Researcher: The target is a DUF5615 domain-containing protein from Cytophagales: MSALHFIVDTQLPPVLATYLRRKGFNATHTINYPSAQFLSDPEIRSIAIEENRIIITKDEDFSDYYWVKGTPPRVLQLTLGNIRNNDLVDLIESNLPQIVTLFEQGAGFVIFGRTELIAY

The starting binder is this nanobody: QVQLVESGGGSVQAGGSLRLSCAASGQTSSIGTFGWFRQAPGKEREGVAALSRRFGITYYADSVKGRFTVSLDNAKNTVYLQMNSLKPEDTALYYCAALTRKNLISISEGSYDYWGQGTQVTVSA

The two are predicted to dock like this:
């Protein structure tokens, strides 16, 4: 059983967290917390650390923090550009096993692009 | 230096199967990821599949998912592309490629350091 837990950043759609929950992962979205869309990046990091969650984001600010401070938290950065919600979920579904494998093998930071995966 | 030699190309009718091989030689321990690419006449070369040695994971172009399978025989330093349910649009020159970064899995040709000469696959209607 995967021990991976996720928190989906505000700029990504809540349906991504719903999809991950349907696949059996413990996943939340910032909208599920009291401050919702007003959560700051430091607050999201604190939640991720306290709840042992990988942050899923498209924002470079979480990635920049990782380069300075490392883990925790772990980060999945999406570099998919403009993408419709349905296409995003389909693309994640097609690649979720590979992404999970990278984190389970010890990656602290994964970049997921349309043609590539990079693990740090 | 790494050398890559493809084989197994040929002609097949639509719906058929073909298995390509790519034998790697030279400094093969430096290879992090193997890739398969293809180029149809008059088209740009496109990524088909990739396999990471370090992570044991694969990555496929959408157009071939469910039909093509990439695998590796480490003992023989040989990567394979099993192509099932072939279509006329799969007709192309197929290239084996390798990259040395250990943390990258890619179907983007710009990421690749070493290339084979290609093997022709022709799928007739």
């Amino acid at each position: 059983m995967s021990a991976l837990h996720f928190i989906v950043d505000t700029q990504l759609p809540p349906v991504l967290a719903t999809y991950l929950r349907r696949k059996g992962f413990n996943a939340t979205h910032t909208i599920n917390y009291p401050s919702a869309q007003f959560l700051s990046d430091p607050e999201i990091r604190s939640i991720a650390i306290e709840e042992n969650r990988i942050i899923i984001t498209k924002d470079e600010d979480f990635s920049d923090y990782y380069w300075v401070k490392g883990t925790p938290p772990r980060v999945l950065q999406l570099t998919l550009g403009n993408i419709r919600n349905n296409d995003l979920v389909d693309l994640i579904e097609s690649n979720l096993p590979q992404i999970v494998t990278l984190f389970e093998q010890g990656a602290g930071f994964v970049i997921f692009g349309r043609t590539e995966l990079i693990a740090y | 230096q790494v050398q890559l030699v493809e084989s197994g190309g040929g002609s097949v009718q639509a719906g058929g199967s073909l298995r390509l091989s790519c034998a790697a030689s030279g400094q093969t321990s430096s290879i992090g990821t193997f890739g398969w690419f293809r180029q149809a006449p008059g088209k740009e070369r496109e990524g088909v599949a990739a396999l990471s040695r370090r992570f044991g994971i694969t990555y496929y172009a959408d157009s071939v998912k469910g039909r093509f399978t990439v695998s590796l025989d480490n003992a023989k330093n040989t990567v394979y592309l099993q192509m099932n349910s072939l279509k006329p649009e799969d007709t192309a020159l197929y290239y084996c490629a390798a990259l040395t970064r250990k943390n990258l899995i890619s179907i983007s040709e710009g990421s690749y350091d070493y290339w084979g000469q290609g093997t022709q696959v022709t799928v007739s209607a």

Where do they meet?

Modeller: The binder's CDR2 loop lies against a target helix bearing Gln98, Thr101, Leu102 and Gln105, while CDR3 pairs backbone to backbone with the target's loop and strand from Thr115 to Ala119. Numbering is sequential along each chain, not by an antibody scheme. All structures and outcomes here are computed, with no experimental check.

Researcher: The first round makes F55Y and L104Y in the binder. Phe55 contacts the target's Leu102, Gln105 and Ala119, and Leu104 rests against its Glu116 and Ile118. What is the expected outcome?

Modeller: Probably much diminished binding. No reliable bound arrangement emerges, so the contacts cannot show which tyrosine is responsible.

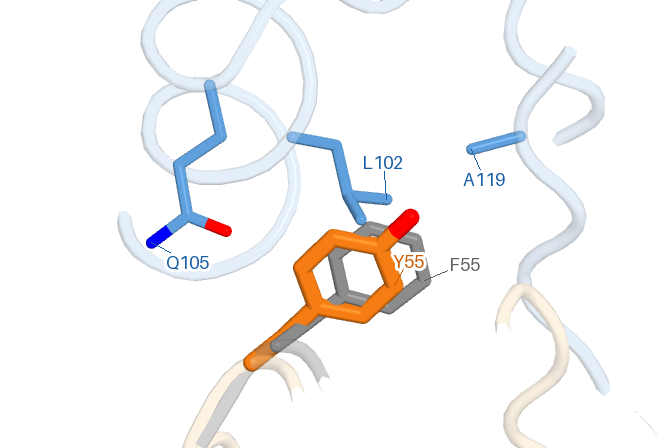
F55Y, with the old side chain gray, the new one orange, and target Leu102, Gln105 and Ala119 blue. Each close-up shows one of several predicted models, with close polar atoms joined by dashes; the discussion ignores those that don't recur across predictions.

Researcher: Next come I57N and L104W. Ile57 sits against target Gln98, Thr101 and Leu102, and Leu104 against the strand. How does affinity respond?

Modeller: It is predicted to fall sharply, and the binder's placement becomes uncertain. Asparagine may be too polar for the helix patch, or tryptophan too bulky for the strand.

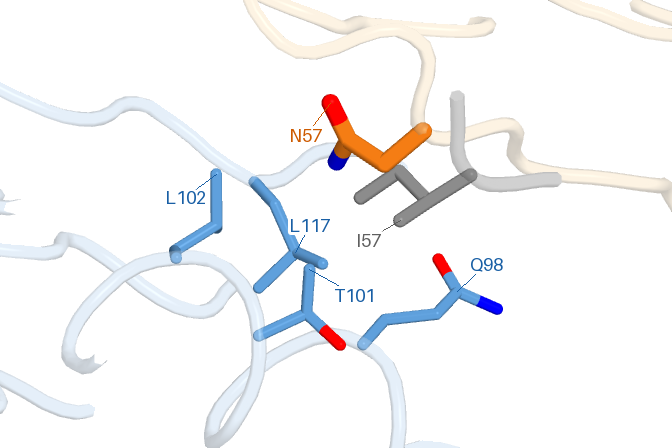
I57N beside target Gln98, Thr101, Leu102 and Leu117.

Researcher: R53K changes an arginine with no stable target contact, and I57V shortens that isoleucine on the helix. Is this a stronger binder?

Modeller: Yes, it is predicted to be stronger, and it becomes the reference, the design that later mutations build on and are compared with. Val57 keeps the same helix partners, while Lys53 makes no lasting contact. Valine may fit more comfortably while staying hydrophobic, but neither mutation is isolated.

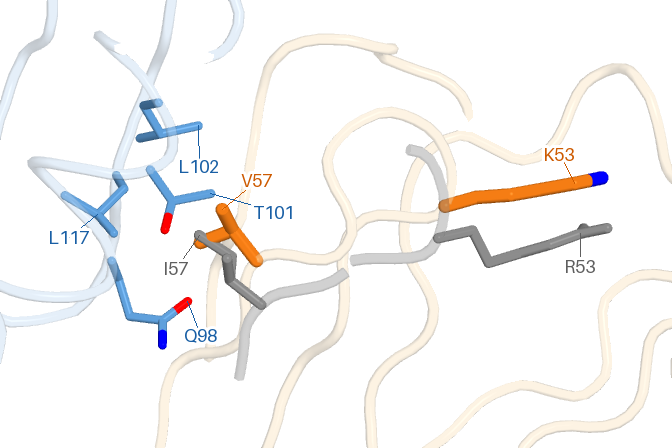
I57V and R53K, with target Gln98, Thr101, Leu102 and Leu117.

Researcher: Now F55Y comes with T100K. Phe55 lies against target Leu102, Gln105 and Ala119, and the binder's Thr100 has no regular partner on the target. Good or bad for binding?

Modeller: Good, by prediction, and both mutations join the reference. Tyr55 keeps that packing and the backbone hydrogen bond to Gln105, and Lys100 finds no stable partner, so these contacts don't explain the gain. Tyrosine's acceptance here suggests that L104Y is the problem in the first round, though the backgrounds differ.

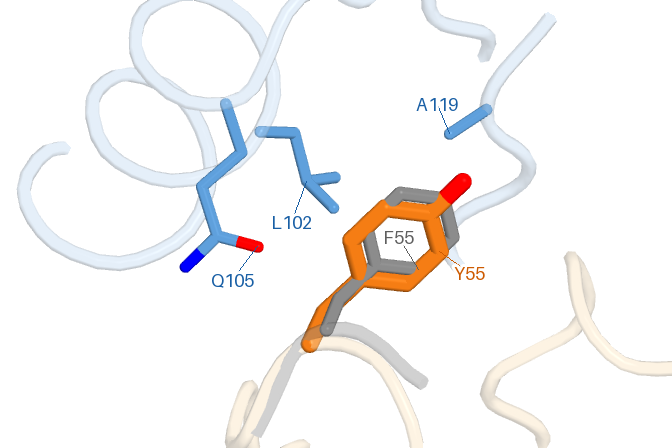
F55Y beside target Leu102, Gln105 and Ala119.

Researcher: What should we expect from V57I and L104I? Val57 meets the target helix, and Leu104 spans target Glu116 and Ile118.

Modeller: Probably far weaker binding. Ile57 keeps the helix contacts, but Ile104 reaches only Ile118. The binder's Tyr59 also loses its packing against target Phe112 and Glu116, and its framework Lys65 leaves target Ser94. Small changes in side-chain shape may shift how the whole binder sits.

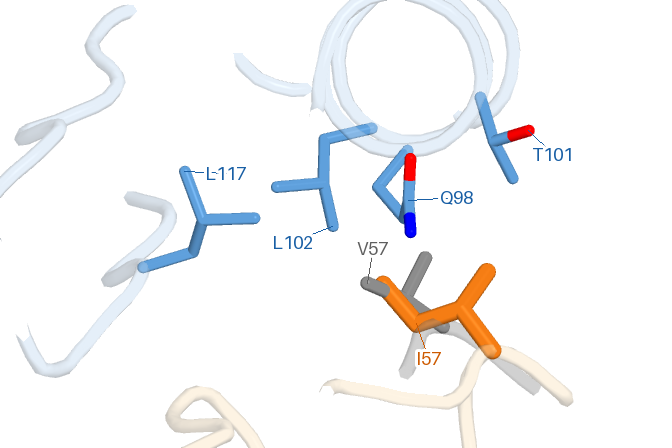
V57I among target Gln98, Thr101, Leu102 and Leu117.

Researcher: Y55V removes the ring lying on target Leu102, Gln105 and Ala119. I107V trims a residue that packs and pairs backbones with target Thr115. What happens to affinity?

Modeller: Modelled affinity drops steeply, with no dependable complex. Both side chains shrink, so they may no longer cover the surfaces opposite them.

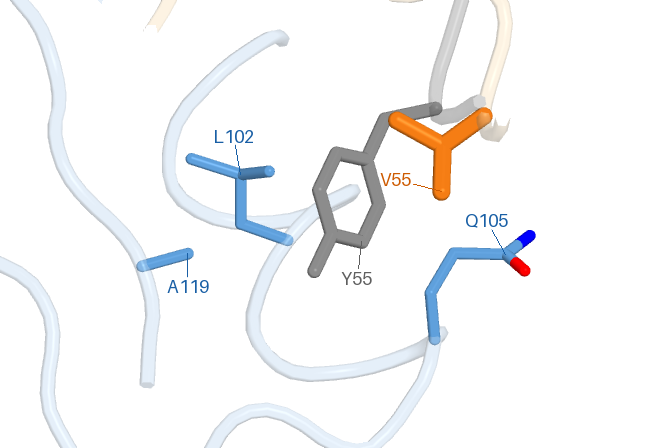
Y55V with target Leu102, Gln105 and Ala119.

Researcher: Take R101E and S106E. The binder's Arg101 only grazes target Ile118 and Tyr120, and its Ser106 grazes target Thr115 and Glu116. Is the variant stronger?

Modeller: No, it is predicted to be much weaker, and it finds no convincing position. Added negative charge near the target's Glu116 may be repelled, which could make even marginal positions costly to change.

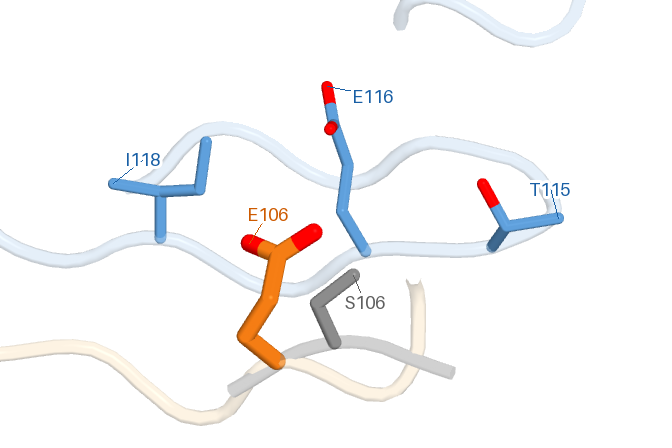
S106E near target Thr115, Glu116 and Ile118.

Researcher: Y55F and V57I restore the starting residues where Tyr55 and Val57 meet target Leu102 and its neighbours. Good or bad?

Modeller: Very bad for predicted binding. Phe55 keeps its backbone bond to target Gln105 but stops packing against it, while Ile57 keeps the helix partners. Contacts with target Phe112 and Ser94 disappear, although the binder's Arg101 gains a hydrogen bond to target Tyr120. Lys53 and Lys100 are still in the binder, so the reference's advantage seems to depend on Tyr55, Val57 or both.

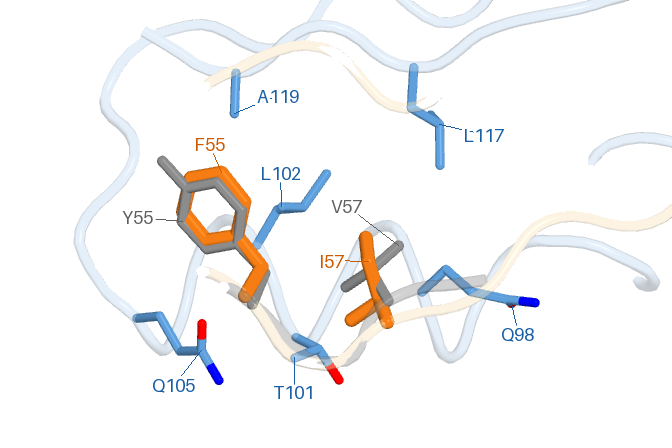
Y55F and V57I with target Gln98, Thr101, Leu102, Gln105, Leu117 and Ala119.

Researcher: This round pairs V57I with T58S. Val57 rests on the helix, and Thr58 hydrogen-bonds to target Gln98 through backbone and side chain. What is the likely result?

Modeller: Probably diminished binding. Ile57 holds the same partners, but Ser58 retains only the backbone bond. Packing against target Gln105, Phe112 and Ser94 is lost, while the bond to target Tyr120 reappears. Every return to Ile57 so far loses Phe112 and Ser94, hinting that the extra carbon nudges the loop.

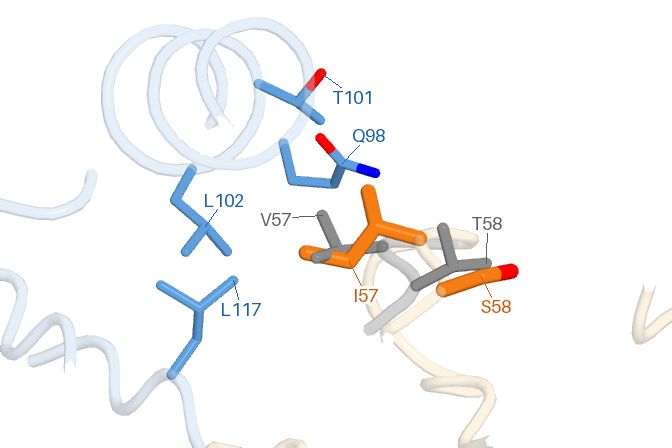
V57I and T58S beside target Gln98, Thr101, Leu102 and Leu117.

Researcher: How does affinity change with T58S and S108T? Thr58 bonds to target Gln98, and Ser108 just brushes target Thr115.

Modeller: It is expected to decrease. Thr108 gains a hydrogen bond to Thr115, but Ser58 hardly reaches Gln98, and the binder's Lys65 leaves target Ser94. Serine keeps threonine's hydroxyl, so the missing methyl may be what helps hold that group toward Gln98.

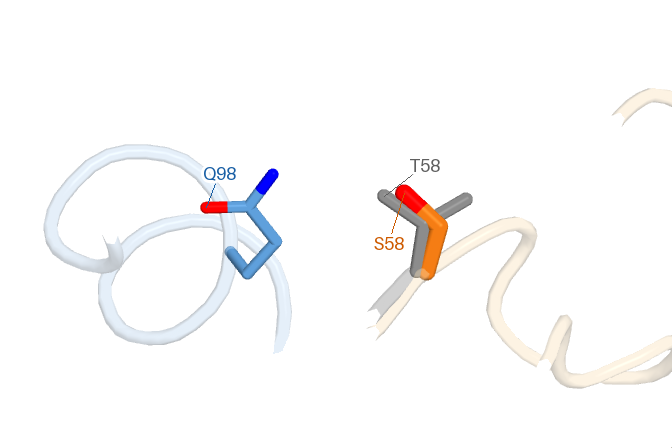
T58S with target Gln98.

Researcher: Next are R54Y and N103I. Arg54 skims target Gln105, while Asn103 bonds to the backbone of target Ala119 through its own backbone and side chain. Does this bind more strongly?

Modeller: No, far more weakly in the prediction, with no trustworthy binding geometry. Isoleucine cannot replace the amide's hydrogen bond, a plausible cause, though R54Y may contribute.

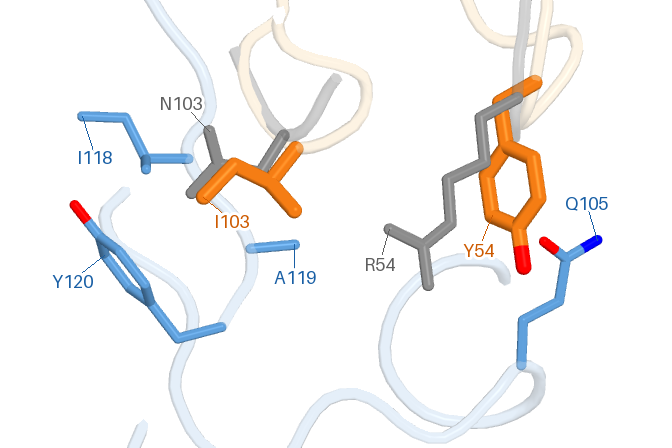
N103I and R54Y with target Gln105, Ile118, Ala119 and Tyr120.

Researcher: T58S and L104P change the threonine bonded to target Gln98 and the leucine on target Glu116 and Ile118. Good or bad?

Modeller: Very bad, as modelled, and the complex is left unresolved. Proline restricts the backbone and could disturb the strand pairing on either side, adding to any cost of serine.

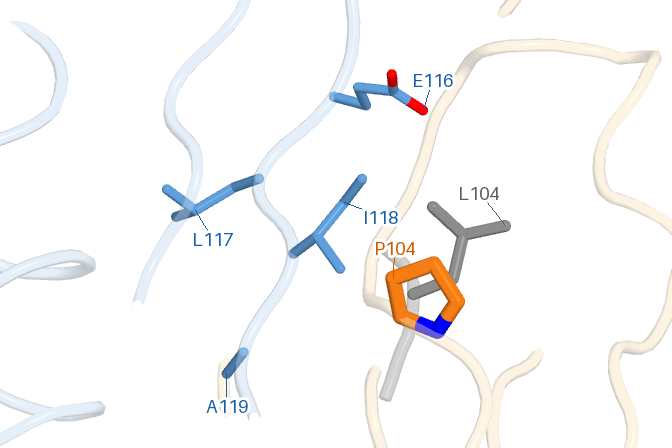
L104P beside target Glu116, Leu117, Ile118 and Ala119.

Researcher: What is expected of N103V with L104V? Asn103 bonds to target Ala119, and Leu104 covers the adjoining strand surface.

Modeller: Probably greatly diminished binding, with no clear placement. Valine offers no side-chain hydrogen bond at 103 and less reach at 104, and either could matter.

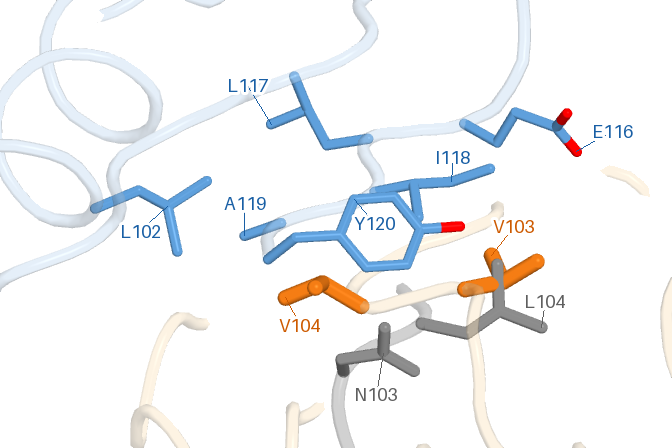
L104V and N103V with target Leu102 and the strand from Glu116 to Tyr120.

Researcher: V57S and I107Y alter the valine on the target helix and the isoleucine against target Thr115. What is the effect on affinity?

Modeller: A large computed decrease, without a credible bound structure. Serine may give up hydrophobic packing against target Leu102, while tyrosine may crowd the Thr115 loop.

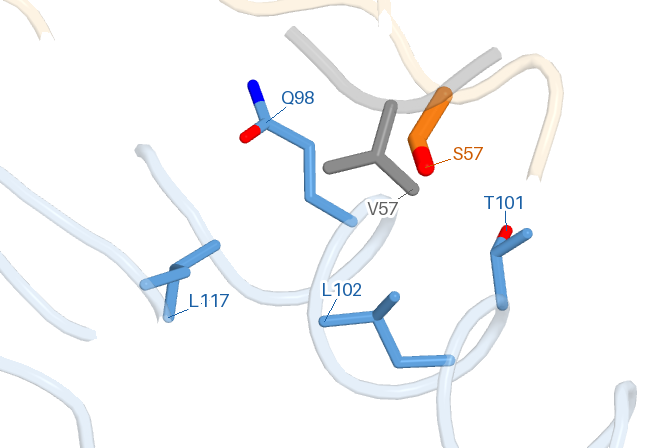
V57S near target Gln98, Thr101, Leu102 and Leu117.

Researcher: Consider Y55F and N103A. Tyr55 lies on target Leu102, Gln105 and Ala119, and Asn103 bonds to that same alanine. Is this one stronger?

Modeller: No, it is expected to be much weaker, and its position on the target is uncertain. Other Phe55 designs do form a defined complex, so suspicion falls more on losing the Asn103 amide.

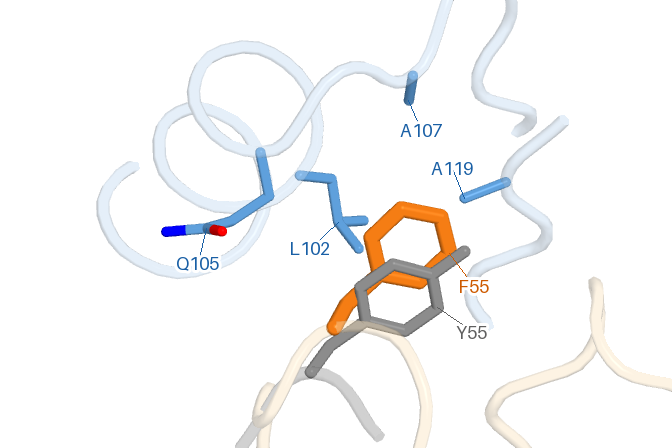
Y55F with target Leu102, Gln105, Ala107 and Ala119.

Researcher: V57M and L104D replace the valine on target Gln98, Thr101 and Leu102 and the leucine on target Glu116 and Ile118. Good or bad?

Modeller: Very bad for expected binding, and no well-defined complex forms. Aspartate would put negative charge beside Glu116 and remove hydrophobic cover from Ile118, while methionine may be too long for the helix patch.

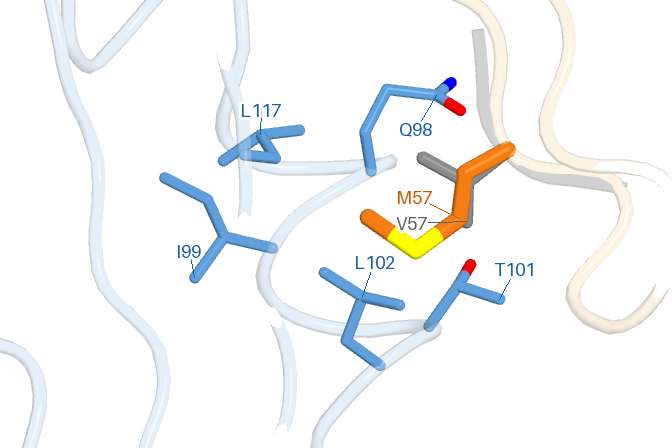
V57M laid onto the reference's pose, with target Gln98, Ile99, Thr101, Leu102 and Leu117.

Researcher: What about T58L with S108T, where Thr58 bonds to target Gln98 and Ser108 lightly meets target Thr115?

Modeller: Probably much poorer binding, with no reliable arrangement. The earlier T58S variant also carries Thr108 and keeps a defined complex, which points to leucine. It is bulkier and has no hydroxyl to offer Gln98.

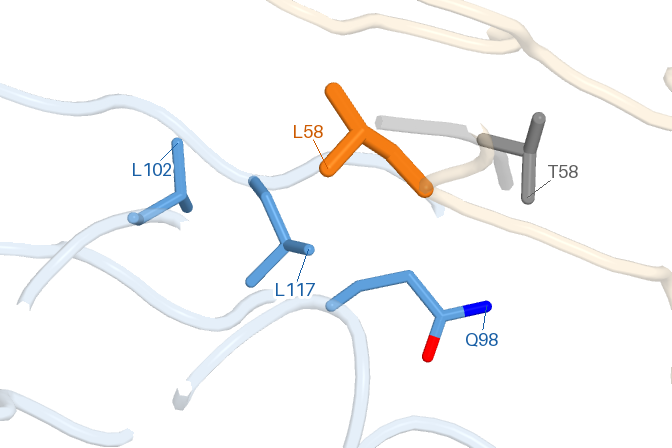
T58L beside target Gln98, Leu102 and Leu117.

Researcher: Which design comes out best overall?

Modeller: The reference carrying R53K, F55Y, I57V and T100K, which has a confidently modelled interface and is predicted to bind far better than the start. Its sequence is: QVQLVESGGGSVQAGGSLRLSCAASGQTSSIGTFGWFRQAPGKEREGVAALSKRYGVTYYADSVKGRFTVSLDNAKNTVYLQMNSLKPEDTALYYCAALKRKNLISISEGSYDYWGQGTQVTVSA

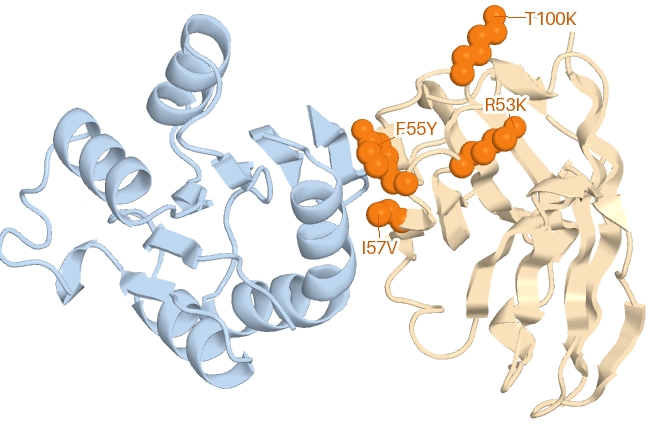
The whole final complex, with the target pale blue, the binder pale orange and the side chains that differ from the start as orange spheres.

Researcher: So what does this target want from a binder?

Modeller: Along the helix, the predictions favor tyrosine at binder position 55, a compact hydrophobic valine at 57, and threonine at 58 to hydrogen-bond with target Gln98. The binder's Tyr59 packs across the neighbouring loop and strands and bonds to the backbone of target Gly113 and Arg114, and its Lys65 meets target Ser94, though neither is varied.

Along the strand, they favor backbone pairing of binder Asn103, Ile105 and Ile107 with target Ala119, Leu117 and Thr115, respectively. Asparagine's amide adds a bond to Ala119, and leucine at 104 spans target Glu116 and Ile118. Every variant replacing either residue fares far worse, even one with isoleucine at 104.

The predictions argue against larger or polar residues at 57, serine or leucine at 58, losing the ring at 55, resizing 107, and placing acidic side chains near target Glu116. Because the mutations come in pairs, these preferences are inferences, firmest where several rounds agree.